A phenylalanine on a helix of GlpE, a thiosulfate sulfurtransferase from Gammaproteobacteria, lies among the heavy-chain loops of our starting antibody Fv. GlpE is our target, with this sequence: METFTEITPEQAFELVENEGGTLCDIRDARRYAYSHAQEAFHLTNESYGHLLDEVDYDEPLIIMCYHGVSSRNTAQFLVEQGFEQVYSVKGGFDGWVHAGLPIETAY

Here is the antibody: VH: EVQLVESGGGLVKPGGSLRLSCAASGFTFSIFMFNWVRQAPGKGLEWVGRIKVKKKGSPTDYAAPVKGRFTISRDDSKNTLYLQMNSLKSEDTAVYYCTTMFFVLFGLSPTYYWGQGTLVTVSS VL: QSVLTQPPSVSGAPGQRVTISCTGSSSNIGAYPFVYWYQQLPGTAPKLIIYGNSNRQSGVPDRFSASKSGPSASLAITGLQAEDEADYYCQSYDSKSSSGRVFGTGTKVTVL

Every structure and outcome here is computed, and none has been checked by experiment. Numbering runs sequentially along each chain, and residues introduced without a chain name are the target's.

We begin with heavy-chain I31D/K55R/L105S. The isoleucine in CDR-H1 rests against Y48 and L52, the lysine in CDR-H2 pairs with D53, and the leucine in CDR-H3 grazes N45. This is a better predicted binder and becomes the parent, the design we build on. Aspartate keeps isoleucine's neighbors, while arginine retains the salt bridge and adds G49 and L52. That broader contact may help, though no substitution is tested alone.

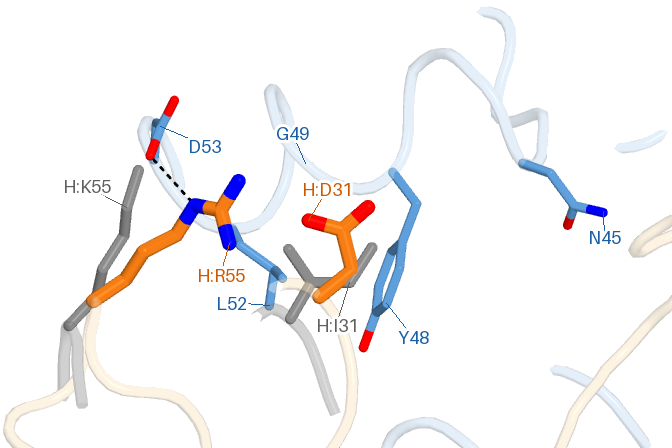
Heavy-chain I31D/K55R near Y48, L52 and D53, with old side chains gray, new ones orange and target residues blue. The close-ups each come from a single predicted structure, whose polar contacts are dashed; the text goes by what most predictions agree on, which may be fewer bonds.

Next comes heavy-chain R55P/F106Y/G107A with light-chain D94E. The arginine holds D53, and the phenylalanine nestles among I26, L43, T44, N45, Y48, T74 and F77. The glycine skims I26 and S70, and the aspartate skims M1. The predicted loss is large, with no reliable placement. Proline cannot keep the salt bridge, and the pocket may resist an added hydroxyl.

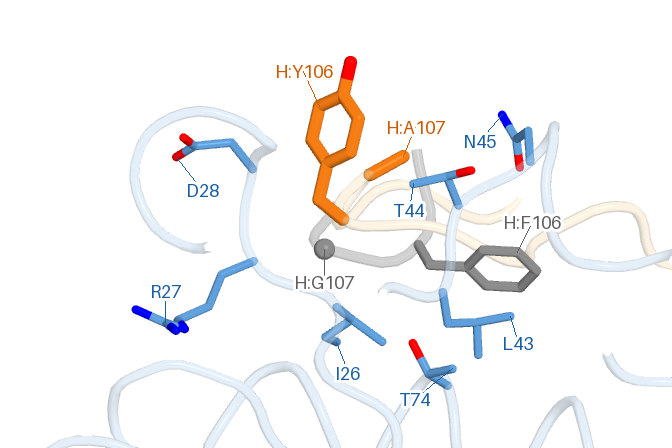
Heavy-chain F106Y/G107A among I26, L43 and T74.

Heavy-chain M33Q/S105T changes residues lying against E80 and Q81 and brushing N45, respectively, while light-chain F34D replaces a ring touching F4, R72, N73 and Q76. This is computed to be strongly unfavorable. The antibody sits differently, with glutamine at D53 and aspartate lacking a steady partner, perhaps because the nonpolar packing is gone.

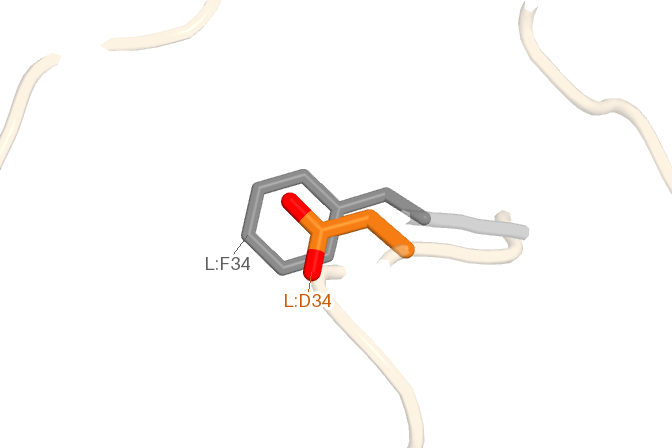
Light-chain F34D, with the parent laid onto the new pose.

Now take heavy-chain D31S, beside Y48 and L52, with light-chain Y32H/Y36G. The first tyrosine hydrogen-bonds to the M1 backbone and touches T3; the second grazes Q76. We get a much poorer predicted binder, without a dependable structure to explain why.

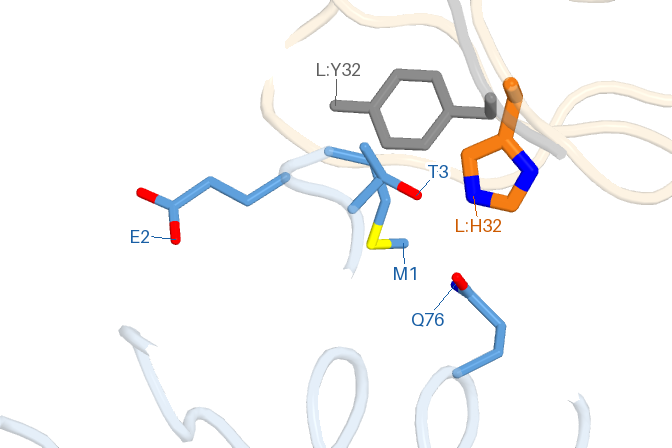
Light-chain Y32H beside M1, E2 and T3.

Heavy-chain D31K/S105I/F106V alters the contact with Y48 and L52, a glancing contact with N45, and the ring in the I26 pocket. A large predicted loss follows. Placement is uncertain, but valine may be too short for that pocket.

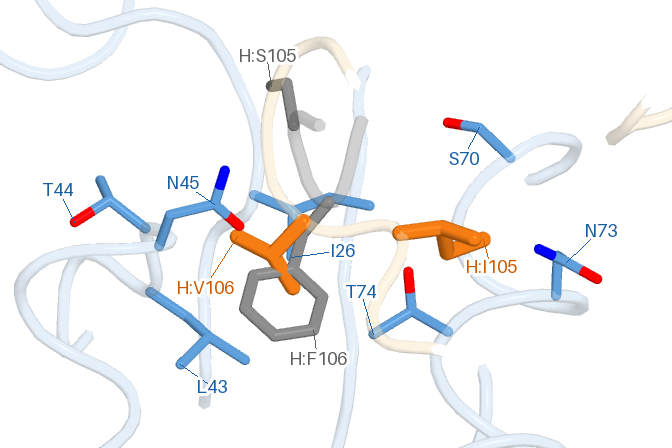
Heavy-chain S105I/F106V near I26, L43 and N45.

Consider heavy-chain S105E/G107P, at residues skimming N45, I26 and S70, with light-chain F34L/Y93L, replacing the ring by R72 and a hydrogen-bond donor to E80. Predicted binding is about level, so the parent stays. Glutamate hydrogen-bonds to N45 and proline meets I26, Y66 and S70, possibly offsetting the contacts the leucines give up.

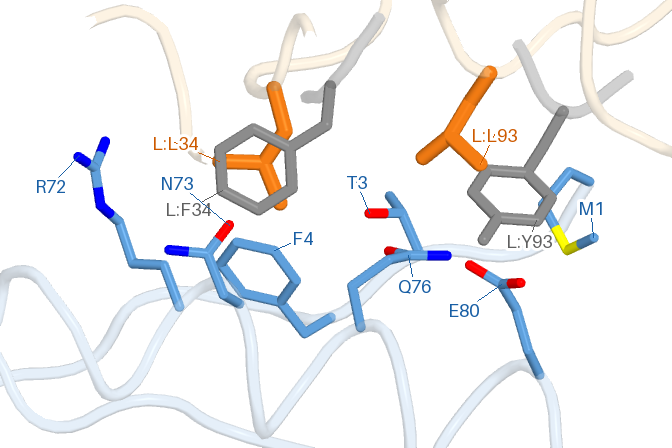
Light-chain F34L/Y93L facing R72, Q76 and E80.

Heavy-chain R55H/K56I/F106T/G107V replaces the partner of D53, a lysine bonded to the L52 and V55 backbone, the pocket ring and its neighboring glycine. The combination is computed to be highly unfavorable. Histidine and isoleucine touch only Y57, threonine meets I26 and S70, and valine meets D28. Lost polar bonds and an emptier pocket could both contribute.

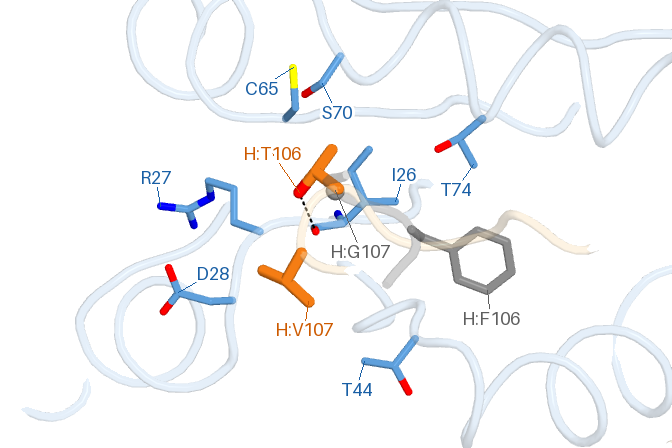
Heavy-chain F106T/G107V near I26, D28 and S70.

What about heavy-chain D31I/Y112S with light-chain S99P? The aspartate touches Y48 and L52, the tyrosine hydrogen-bonds to E80, and the serine brushes M1. This is a far poorer predicted binder, with no trustworthy pose. A serine in place of the tyrosine may fall short of E80.

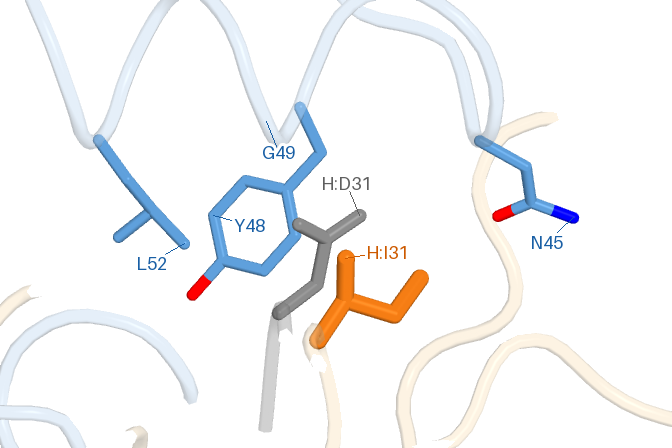
Heavy-chain D31I beside Y48 and L52.

Light-chain Y32S/Y36V/Y93F replaces tyrosines that bond to M1, graze Q76 and bond to E80, in that order. The predicted loss is large and the placement unresolved. Losing the E80 bond is a doubtful explanation alone, since a design with leucine there holds level.

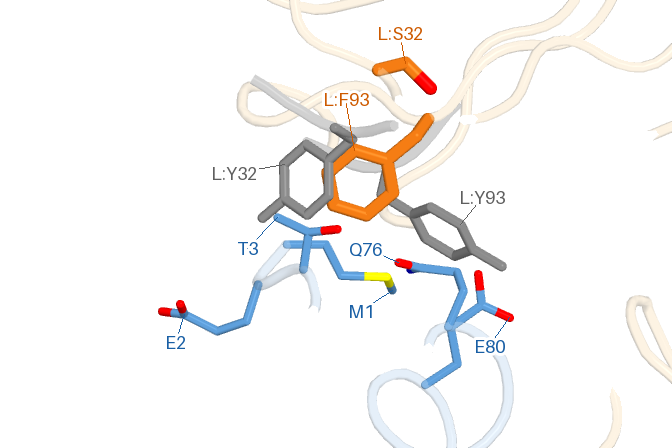
Light-chain Y32S/Y93F near M1, T3 and E80.

Heavy-chain F32M/F103T removes rings lying against F77, and light-chain Y93R replaces the tyrosine bonded to E80. The result is computed to be very unfavorable. No reliable contacts emerge, though thinner cover over F77 is a plausible cause.

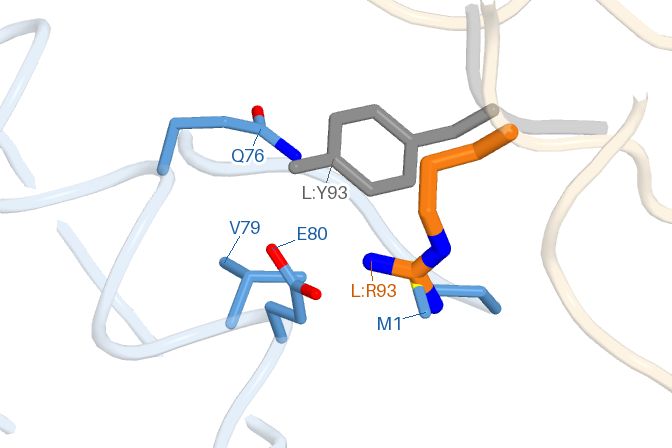
Light-chain Y93R laid onto the parent's pose, near Q76 and E80.

We turn to heavy-chain S105G/F106I, beside N45 and inside the pocket, with light-chain P33E/F34Y, both against F4. Here we have a much poorer predicted binder. Tyrosine keeps the old ring's neighbors and glutamate only brushes R72, while isoleucine moves to D28. The vacated pocket is a likely cost.

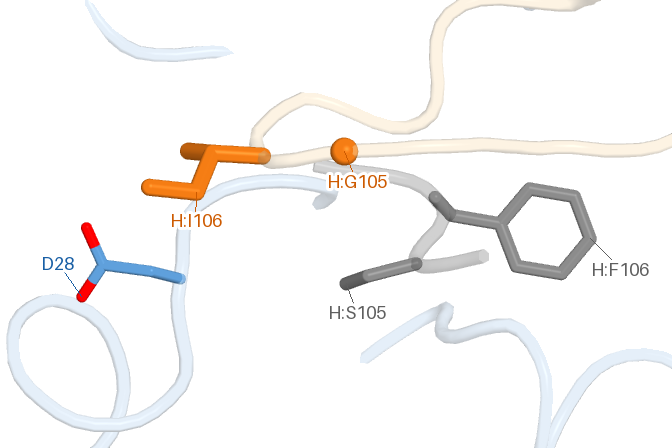
Heavy-chain S105G/F106I near D28, with the parent laid onto the new pose.

Heavy-chain F103G takes a ring off N73 and F77, while light-chain P33G/F34L/S99L changes the pair against F4 and the serine near M1. These bring a large predicted loss. The glycines make only faint contact, and heavy-chain F106 loses Y48. Added flexibility may unsettle both loops.

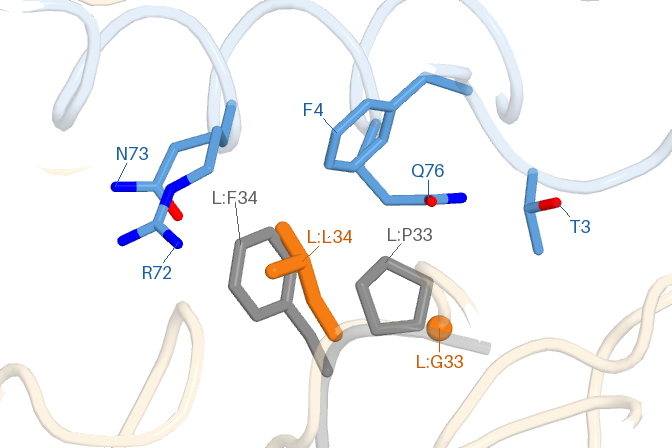
Light-chain P33G/F34L beside F4, R72 and N73.

In light-chain Y32K/P33M/S95T, the outgoing tyrosine touches M1 and T3, the proline touches F4, and the serine has no steady partner. This is computed to be strongly unfavorable, and the pose is too uncertain to suggest a cause.

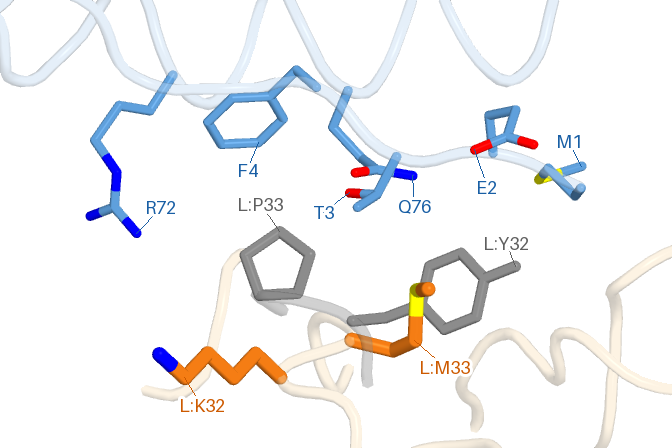
Light-chain Y32K/P33M laid onto the parent's pose, near M1, T3 and F4.

Heavy-chain M101L/F103P changes residues against F77, and light-chain F34Y/R101L changes the ring by N73 and an arginine paired with E80. The outcome is a predicted gain, making this the parent. Heavy-chain L101, P103 and P110 all meet F77, the new tyrosine hydrogen-bonds to N73, and the heavy-chain G107 backbone bonds to N73 and T74. A better-seated CDR-H3 may outweigh the lost salt bridge.

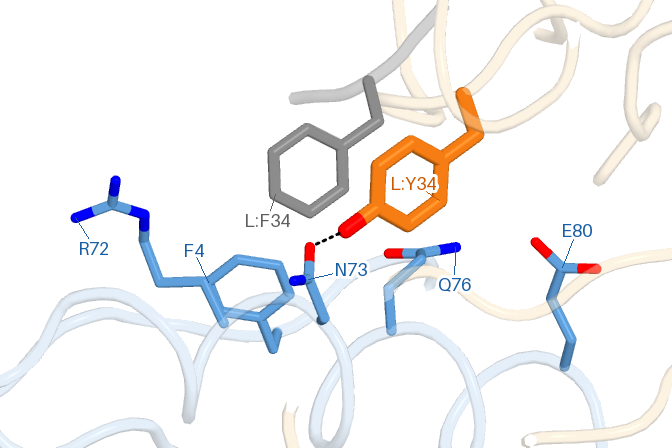
Light-chain F34Y beside N73 and Q76.

From there, heavy-chain M33L/F106M alters the Q81 contact and the pocket ring. Light-chain P33E/Y93L replaces a proline now touching Q76 and a tyrosine now without steady contact. The set is computed to be favorable and gives us a new parent. Methionine occupies the pocket, with its backbone bonded to N45, and glutamate forms a salt bridge with R72. The heavy-chain leucine keeps Q81, and the light-chain leucine meets E80. Flexible nonpolar packing and charge pairing may share the credit.

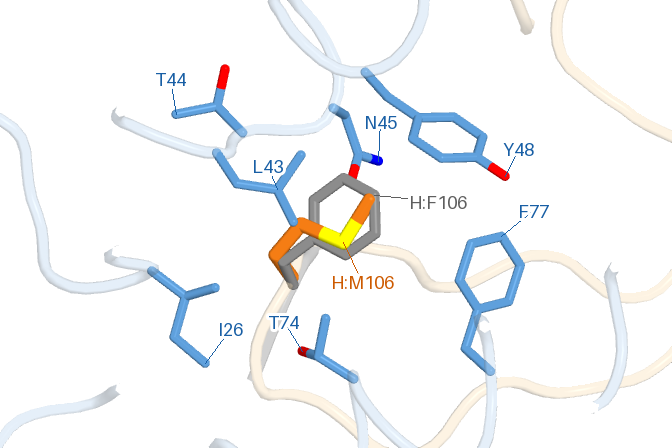
Heavy-chain F106M among I26, L43, Y48 and F77.

Heavy-chain L33I/R55K/F102L/S109Y changes residues that touch Q81, pair with D53, graze N45 and graze N73, respectively. Predicted binding hardly moves, and we keep the parent. Isoleucine holds Q81, lysine holds D53, and tyrosine leans on N73, so the main interactions seem largely preserved.

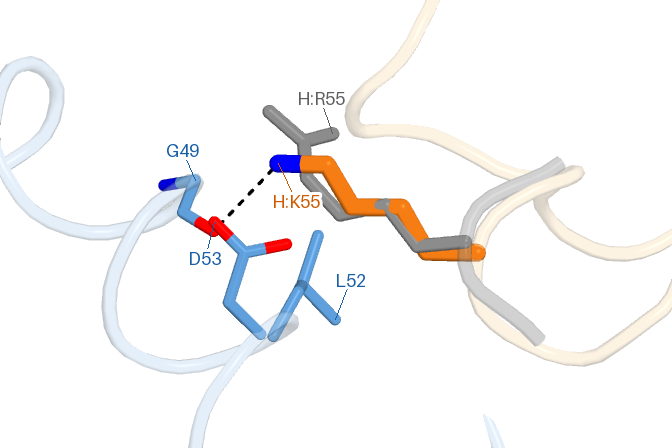
Heavy-chain R55K near G49, L52 and D53.

Heavy-chain V104S/L108G changes a valine whose backbone bonds to N45 and a leucine skimming N73, while light-chain Y32F changes a ring against E2. This is a poorer predicted binder, so the parent stands. Those contacts survive, but heavy-chain K56 loses its D56 salt bridge and heavy-chain M106 loses F77, suggesting an indirect effect.

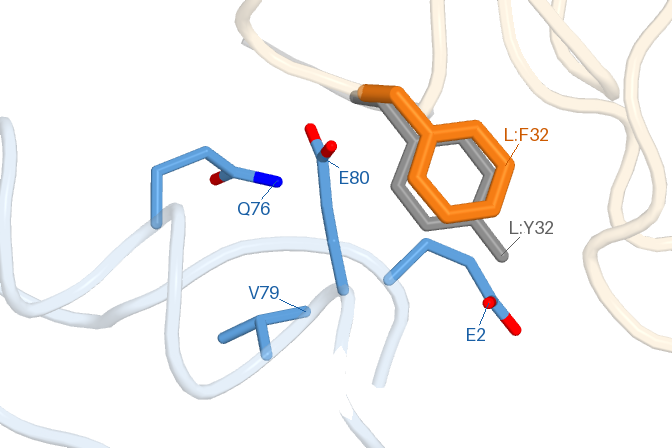
Light-chain Y32F near E2 and Q76.

The best design therefore carries heavy-chain I31D/M33L/K55R/M101L/F103P/L105S/F106M and light-chain P33E/F34Y/Y93L/R101L. It is a far better predicted binder than the start, with a confidently modelled interface: VH: EVQLVESGGGLVKPGGSLRLSCAASGFTFSDFLFNWVRQAPGKGLEWVGRIKVKRKGSPTDYAAPVKGRFTISRDDSKNTLYLQMNSLKSEDTAVYYCTTLFPVSMGLSPTYYWGQGTLVTVSS VL: QSVLTQPPSVSGAPGQRVTISCTGSSSNIGAYEYVYWYQQLPGTAPKLIIYGNSNRQSGVPDRFSASKSGPSASLAITGLQAEDEADYYCQSLDSKSSSGLVFGTGTKVTVL

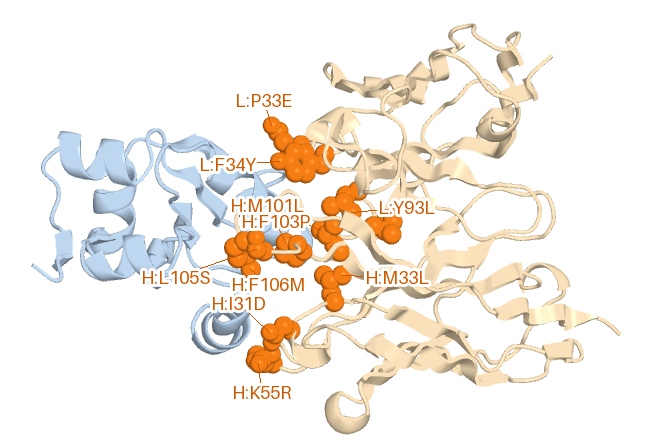
The final complex, with the target pale blue, the antibody pale orange and substituted side chains as orange spheres.

So what does GlpE want? Because substitutions always arrive together, our answer is an inference. The predictions favor methionine or phenylalanine at heavy-chain 106, reaching toward I26, L43 and Y48. They favor nonpolar cover over F77 from heavy-chain 32, 101, 103 and 110, with the CDR-H3 backbone bonded to N45, N73 and T74.

Around that core, they favor positive side chains at heavy-chain 55 and 56 for D53 and D56, and tyrosine at heavy-chain 112 for E80. Light-chain E33 and Y34 suit R72 and N73, apparently provided the pocket stays filled. They disfavor designs with a beta-branched residue or tyrosine at heavy-chain 106, glycine or threonine at heavy-chain 103, or any tested replacement of light-chain Y32.